Designing a minibinder against ribosomal protein bL17

The target is bL17, a protein of the large ribosomal subunit, from Candidatus Saccharibacteria. Its sequence is: MHRHGYKGRKFGRERDQRRALMKGLATSLVEHGKIETTLPKAKELVRYIEKLITKAKKGDLHNRRLVISGLSTQAAAYKLVDEIAPQLGGRTSGHVRVTRTRLRVGDAAQMATIEFVDELKPAGKETK

The starting binder has 64 residues in three helices: YDAYDLFYDVVKYNTRAVEAGGSKEDILELTSLMVRASDAADAGDEDALRALKPRFDRLKRRLQ

The two are predicted to dock like this:
């Protein structure tokens, strides 16, 4: 019997892991305004965070719940809806940019930063 | 204990650090570990898992 040598499929775990990764990366981005990841993950995160920003700008109860479910913490969701989205002005898209940076030591993965295009005030400050 | 287990543990600690208002350095290190653990899980790379585990364990001790 030779079928046993094939490792089982981890399709469900892979999908769940990818979803959790996007939530975690988006949360870190919201909290710090700029993060570094691999280029493919950065491109995926752009699509993910743009959807959340669109919902955050709408601000009704339904969309606030969707933002909460899309981030790892309620605090990050409230930051995106109440602090960040109002500062993104009248943009309809392109709220973050991806910049290629360096090759990661060890495996030479192409790294990139993701950051908000607009200058954002730090949490807890309204003016300088 | 496989790469998925490591990944979810890192996610848990990242969430805790964000909720507690943890240092920028710690949250960014956890983010880096999430990315590397995700890569290891995607590739089924047990050697990468073994290399990442000590980094995470050291960080966990600092975050106590």
């Amino acid at each position: 019997m030779h079928r046993h040598g094939y490792k089982g499929r981890k399709f469900g775990r892979e999908r769940d892991q990818r979803r959790a990764l996007m939530k975690g990366l988006a949360t870190s981005l919201v909290e710090h305004g700029k993060i570094e990841t691999t280029l493919p993950k950065a491109k995926e995160l752009v699509r993910y965070i743009e959807k959340l920003i669109t919902k955050a700008k709408k601000g009704d109860l339904h969309n606030r719940r969707l933002v909460i479910s899309g981030l790892s913490t309620q605090a990050a969701a409230y930051k995106l809806v109440d602090e960040i989205a109002p500062q993104l002005g009248g943009r309809t898209s392109g709220h973050v940019r991806v910049t290629r940076t360096r090759l990661r030591v060890g495996d030479a993965a192409q790294m990139a930063t993701i950051e908000f295009v607009d200058e954002l005030k730090p949490a807890g400050k309204e003016t300088k | 204990y496989d790469a998925y287990d490591l990944f979810y543990d890192v996610v848990k600690y990242n969430t805790r650090a964000v909720e507690a208002g943890g240092s920028k350095e710690d949250i960014l290190e956890l983010t880096s570990l999430m990315v590397r653990a995700s890569d290891a899980a995607d590739a089924g790379d047990e050697d990468a898992l073994r290399a990442l585990k000590p980094r995470f364990d050291r960080l966990k001790r600092r975050l106590q």

The target site centers on a helical stretch from R13 to H32, with nearby helical K41, strand residues such as T37 and R104, and loop residues S72 and T73. All structures and binding effects described here come from computation, and none is measured. Each variant is made from the best design so far, called the incumbent, and compared with it.

1. What follows from Y4D with D42N? Binder Y4, in helix 1, rests against target R13 and Q17, while D42, in helix 2, forms a salt bridge with target R18. Result: the modelled interface is about as good, and neither change is kept. D4 pairs with R13 and hydrogen-bonds to Q17, whereas N42 only grazes Q17. One salt bridge may offset the loss of another.

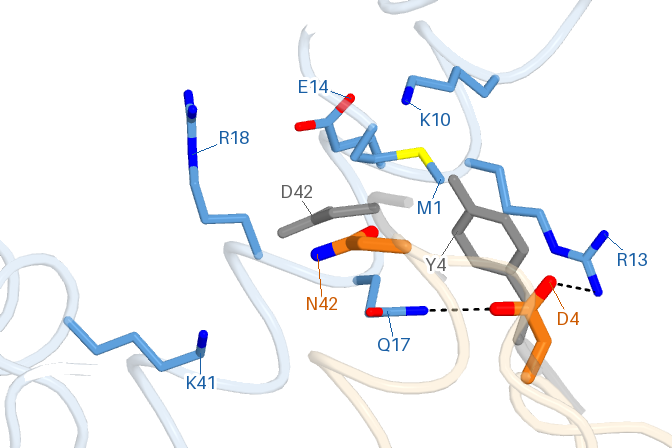
Y4D and D42N near target R13, Q17 and R18, with old side chains gray, new ones orange and target residues blue. Here and below, any dashes link polar atoms that lie close in one sampled model; the text follows the consensus of the predictions, so the two can differ.

2. How does V18L with K53L fare? Binder V18, in helix 1, touches target T27, E31 and T73; K53, in helix 3, has no stable target contact. Result: the pair is predicted to be tolerated, and the incumbent stays. The longer L18 retains T27 and E31 but loses T73, and L53 remains out of contact.

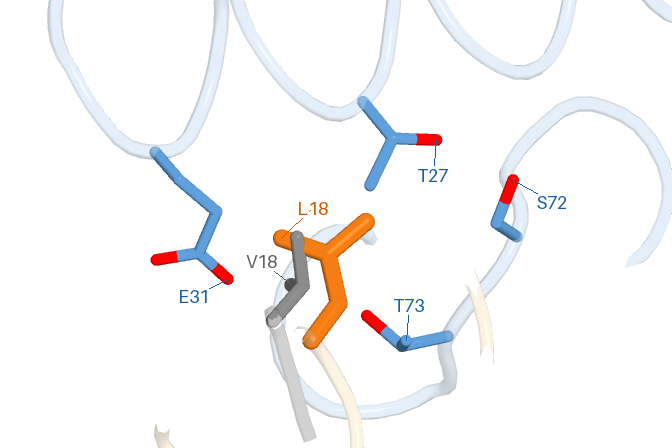
V18L beside target T27, E31, S72 and T73.

3. What does K24R do in helix 2, where the binder's lysine lies against target H32? Result: the prediction is essentially unchanged, so K24 remains. Arginine meets the same histidine, suggesting that either long, positive side chain serves.

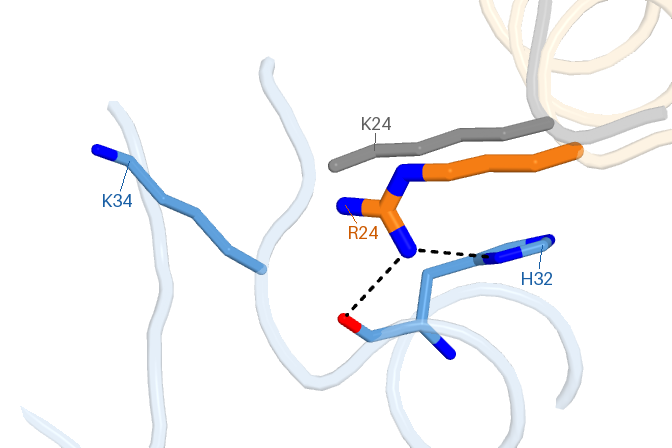
K24R beside target H32 and K34.

4. What happens with N14H and I27F together? Binder N14, in helix 1, only brushes target G24 and S28, and I27, in helix 2, contacts target H32. Result: the modelled interface improves, and this variant becomes the incumbent. H14 lies against target G24 and T27 and hydrogen-bonds to S28. F27 reaches target S28, E31 and H32, and binder D42 gains a salt bridge with target K41. Histidine plausibly fills the space over the glycine while offering a polar partner to the serine, though this variant alone cannot divide the credit.

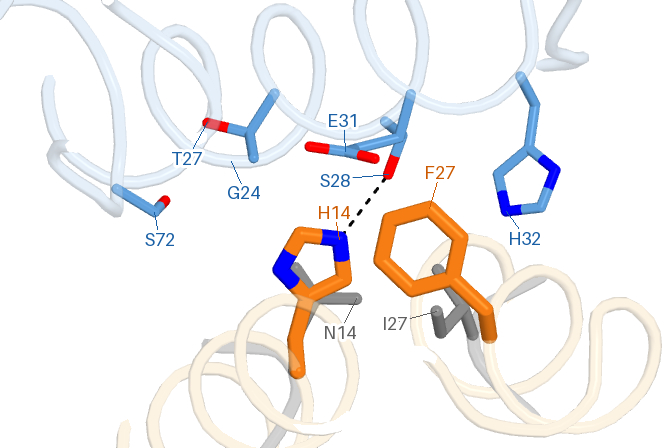
N14H and I27F among target G24, T27, S28, E31 and H32.

5. Does E19H matter in helix 1, where the binder's glutamate touches target T73? Result: the change is predicted to be tolerated but is not adopted. Histidine keeps the T73 contact, which apparently does not require a negative charge.

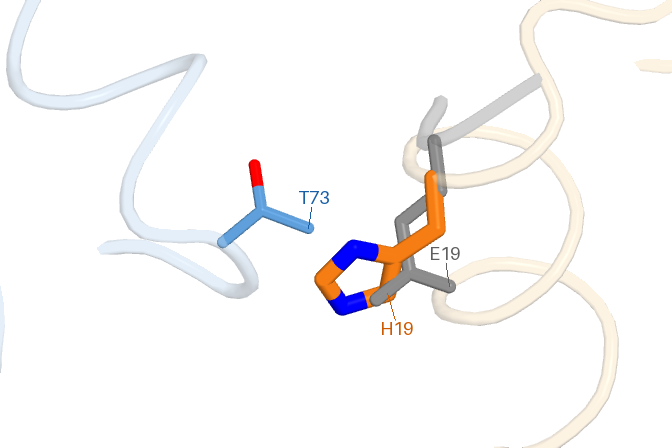
E19H beside target T73.

6. What is the effect of D39H? Binder D39, in helix 2, forms salt bridges with target K41 and R104. Result: the modelled interface deteriorates, and D39 stays. H39 makes no lasting contact, and binder D42 trades its bridge with K41 for a hydrogen bond to target Q17. A mostly neutral ring probably cannot replace a carboxylate between two positive groups.

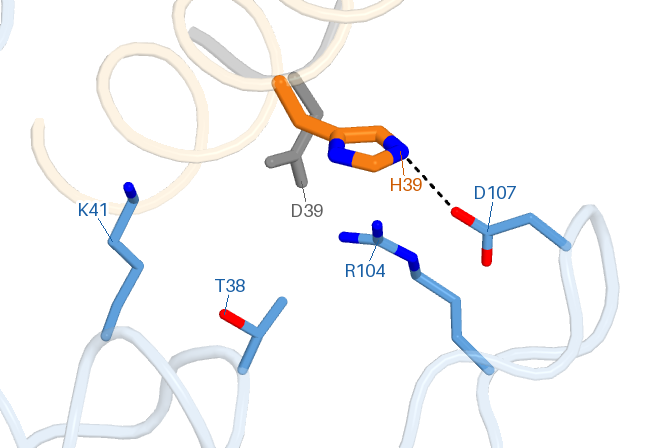
D39H near target T38, K41, R104 and D107.

7. How does T31Y fare in helix 2, where the binder's threonine touches and hydrogen-bonds to target S28? Result: it is predicted to be damaging and is dropped. Y31 contacts target L25, S28, I35 and E36 and bonds to the E36 backbone, but loses the hydrogen bond to S28. Binder H14, K24 and F27 also lose contact with target T27, H32 and E31, respectively. The large ring seems to gain its contacts by displacing its neighbors.

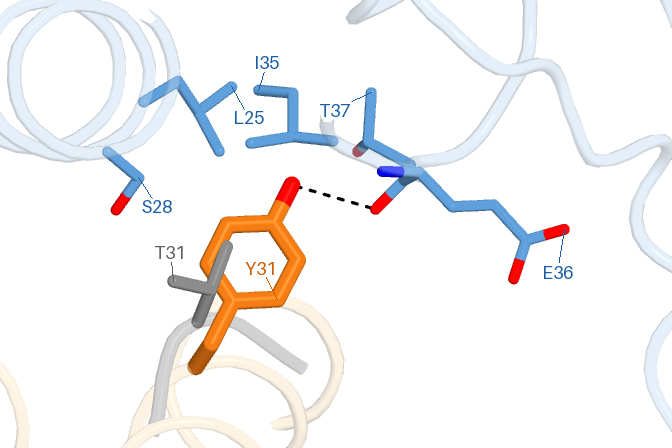
T31Y among target L25, S28, I35, E36 and T37.

8. What comes of F27Y with M34Y, both in helix 2? Binder F27 meets target S28, E31 and H32, and M34 covers target G24. Result: the modelled interface deteriorates sharply, and the incumbent stands. The binder cannot be placed reliably, so no new contacts can be described. Crowding by tyrosine over G24 is one possibility, but either change could be responsible.

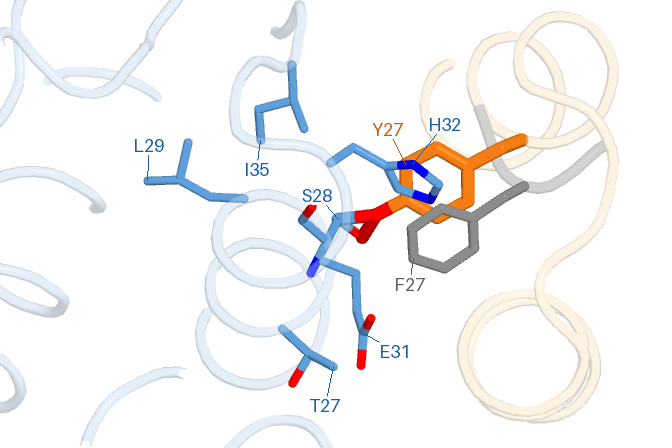
F27Y with target residues including S28, E31 and H32.

9. What does F27I do, restoring the binder's original residue in place of the ring that touches target S28, E31 and H32? Result: the reversal is predicted to be advantageous and is carried forward. I27 contacts only H32, and binder Y8 gains a hydrogen bond to the backbone of target R13. The incumbent now differs from the start only by N14H, which therefore appears to account for the gain in variant 4. Isoleucine may fit more easily despite touching less.

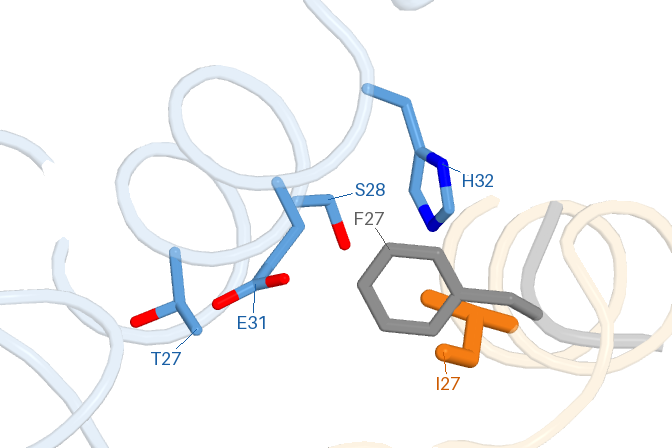
F27I beside target T27, S28, E31 and H32.

10. What follows from F7V with Y8M in helix 1? Binder F7 rests on target Q17, A20 and L21; Y8 touches target D16 and Q17 and bonds to the backbone of R13 and Q17. Result: the modelled interface holds level, and neither change is kept. V7 reaches only Q17, while M8 meets Q17 and A20. Contacts shift elsewhere, with binder V11 gaining target A20 and binder I27 losing target H32, so gains and losses may cancel.

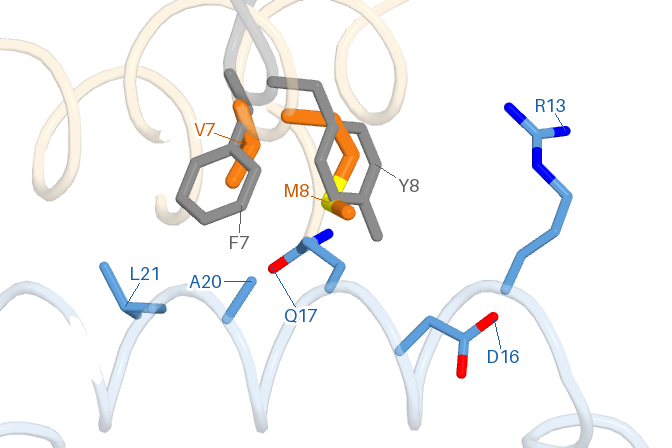
F7V and Y8M near target R13, D16, Q17, A20 and L21.

11. How does H14F with G22R fare? Binder H14 contacts target G24 and T27 and bonds to S28; G22, in a binder loop, has no stable target contact. Result: the pair is predicted to be tolerated, leaving the incumbent in place. F14 lies against all three residues without the hydrogen bond, and R22 finds no partner. Ring packing may thus matter more at position 14 than the bond.

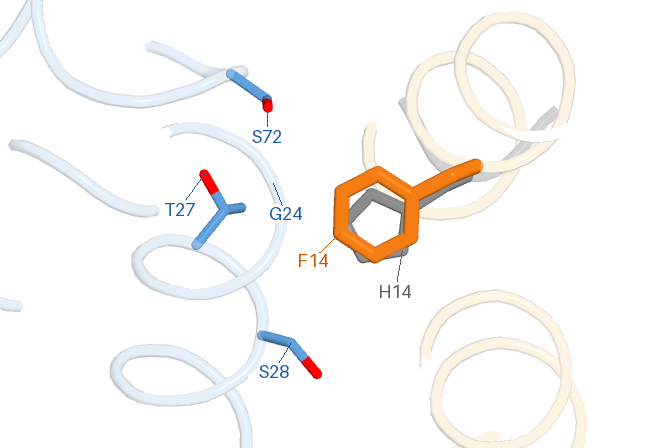
H14F beside target G24, T27, S28 and S72.

12. What happens when F7V is paired with V18L? Binder F7 touches target Q17, A20 and L21, and V18 touches target T27, E31 and T73. Result: the combination is predicted to be damaging and is set aside. V7 again retains only Q17. L18 keeps all three partners, but binder H14 loses T27 and binder E19 loses T73. Each change is tolerated in another pairing, so disturbing both ends of helix 1 may be too much, or M8 may compensate for V7 in variant 10.

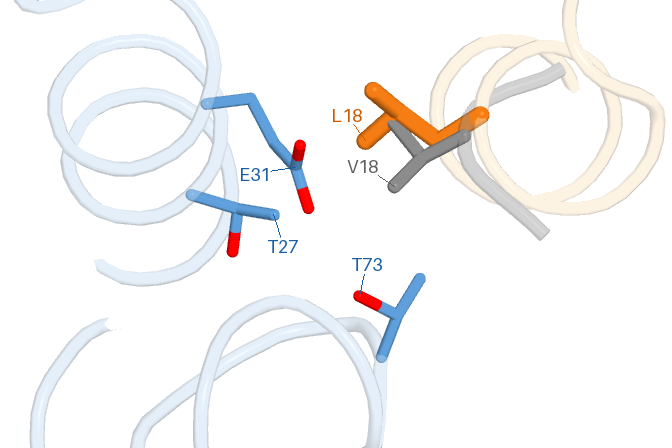
V18L beside target T27, E31 and T73.

13. What do K12R and Y13T do at two positions in binder helix 1 without stable target contacts? Result: the modelled interface improves, and both join the incumbent. Neither new residue engages the target. Elsewhere, binder V35 gains contact with target K41 and binder D42 bonds to target Q17, while binder Y8 and L28 lose interactions with target R13 and H32, respectively. These contacts do not clearly explain the gain, and neither change can be credited alone.

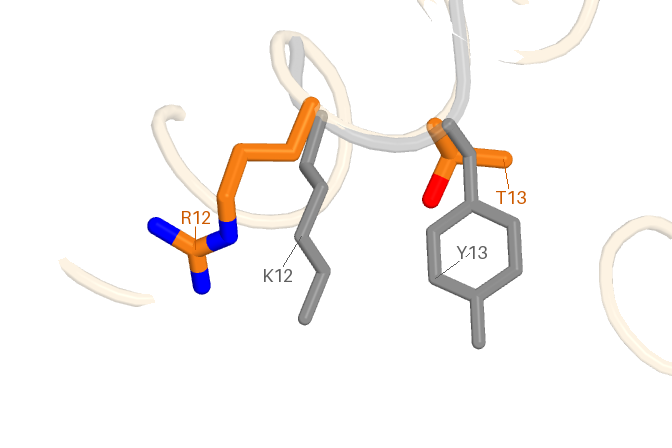
K12R and Y13T, with no target residue close enough to be drawn.

14. What is the effect of D39W, replacing the binder aspartate that pairs with target K41 and R104 and lies near target D107? Result: the change is predicted to be severely damaging, and D39 is retained. Tryptophan only skims R104 and D107. Both salt bridges vanish, as do the contact of binder V35 with K41 and the bridge from binder D42 to target R18. As with D39H, losing the charge is the likely cause, perhaps compounded here by bulk.

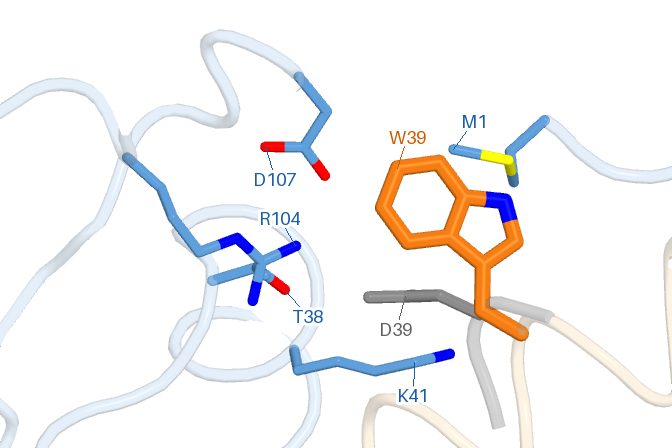
D39W near target T38, K41, R104 and D107.

15. How does Y8K fare in helix 1, where the binder's tyrosine now touches target D16 and bonds to the backbone of D16 and Q17? Result: the modelled interface improves, and K8 is carried forward. Lysine has no persistent target contact. Binder S38 gains a backbone hydrogen bond with Q17, while binder D42 loses its bridge with target R18. The contacts leave the reason unclear, although removing the ring might let helix 2 settle against Q17.

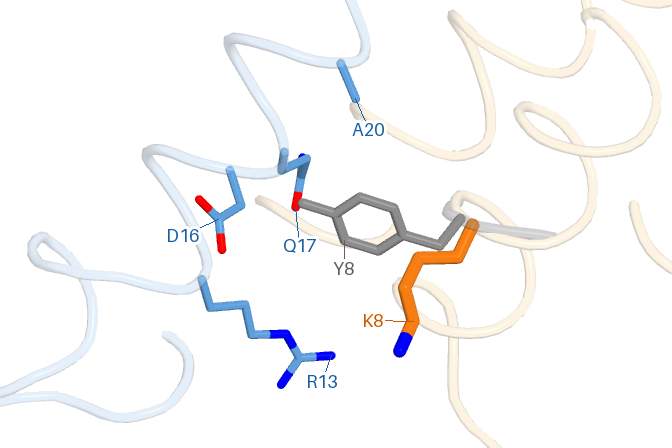
Y8K near target R13, D16, Q17 and A20.

16. What comes of K24P with V35L in helix 2? Binder K24 rests on target H32, and V35 on target K41. Result: the modelled interface deteriorates, so neither is adopted. P24 still touches H32, while L35 meets target T37 instead of K41. Proline may constrain the helix backbone, or leucine may be too long for its place; the effects are not separated.

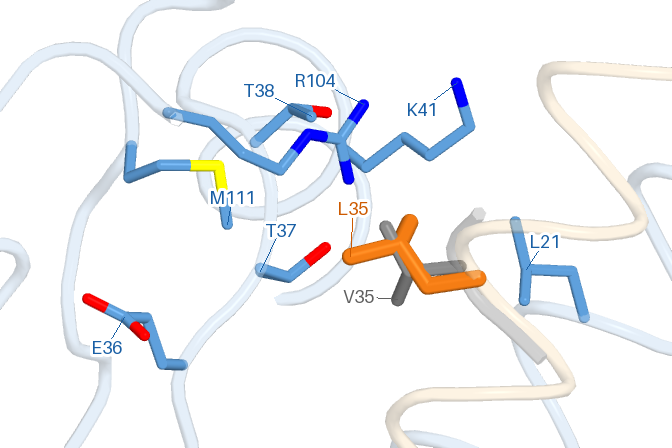
V35L among target residues including T37, K41 and R104.

The best design is variant 15, which carries Y8K, K12R, Y13T and N14H. Its interface is confidently modelled and predicted to be far better than that of the start. Its sequence is: YDAYDLFKDVVRTHTRAVEAGGSKEDILELTSLMVRASDAADAGDEDALRALKPRFDRLKRRLQ

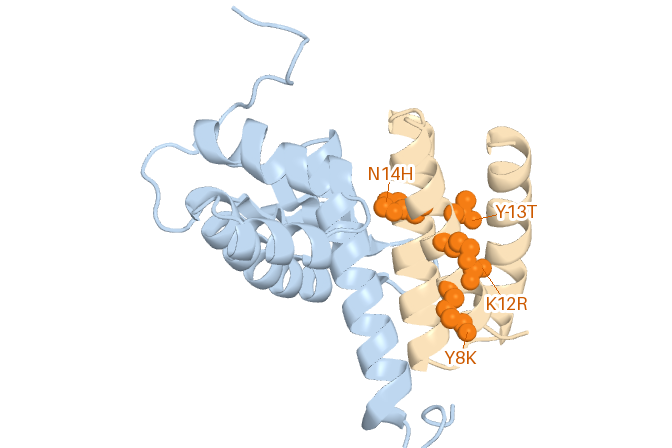
The final complex, with the target pale blue, the binder pale orange and side chains that differ from the start as orange spheres.

The predictions favor a binder that lays two helices across this site. Helix 2 does best with a negative side chain at position 39, facing target K41 and R104, and with small hydroxyl-bearing T31 bonding to target S28. Binder S38 and D42 bond to target Q17, while I27, M34 and V35 supply medium-sized hydrophobic packing against target H32, L21 and G24, and K41, respectively.

On helix 1, the predictions favor a ring at position 14, histidine or apparently phenylalanine, over target G24, T27 and S28. Binder F7 and V18 provide packing on either side, and lysine is preferred to tyrosine at position 8. R12 and T13 help as a pair without stable target contacts.

The predictions argue against replacing D39 with a ring, placing aromatic bulk at binder positions 27 or 31, and the pairs F27Y with M34Y, F7V with V18L, and K24P with V35L. On this surface, a side chain that touches more of the target does not necessarily give a better modelled interface.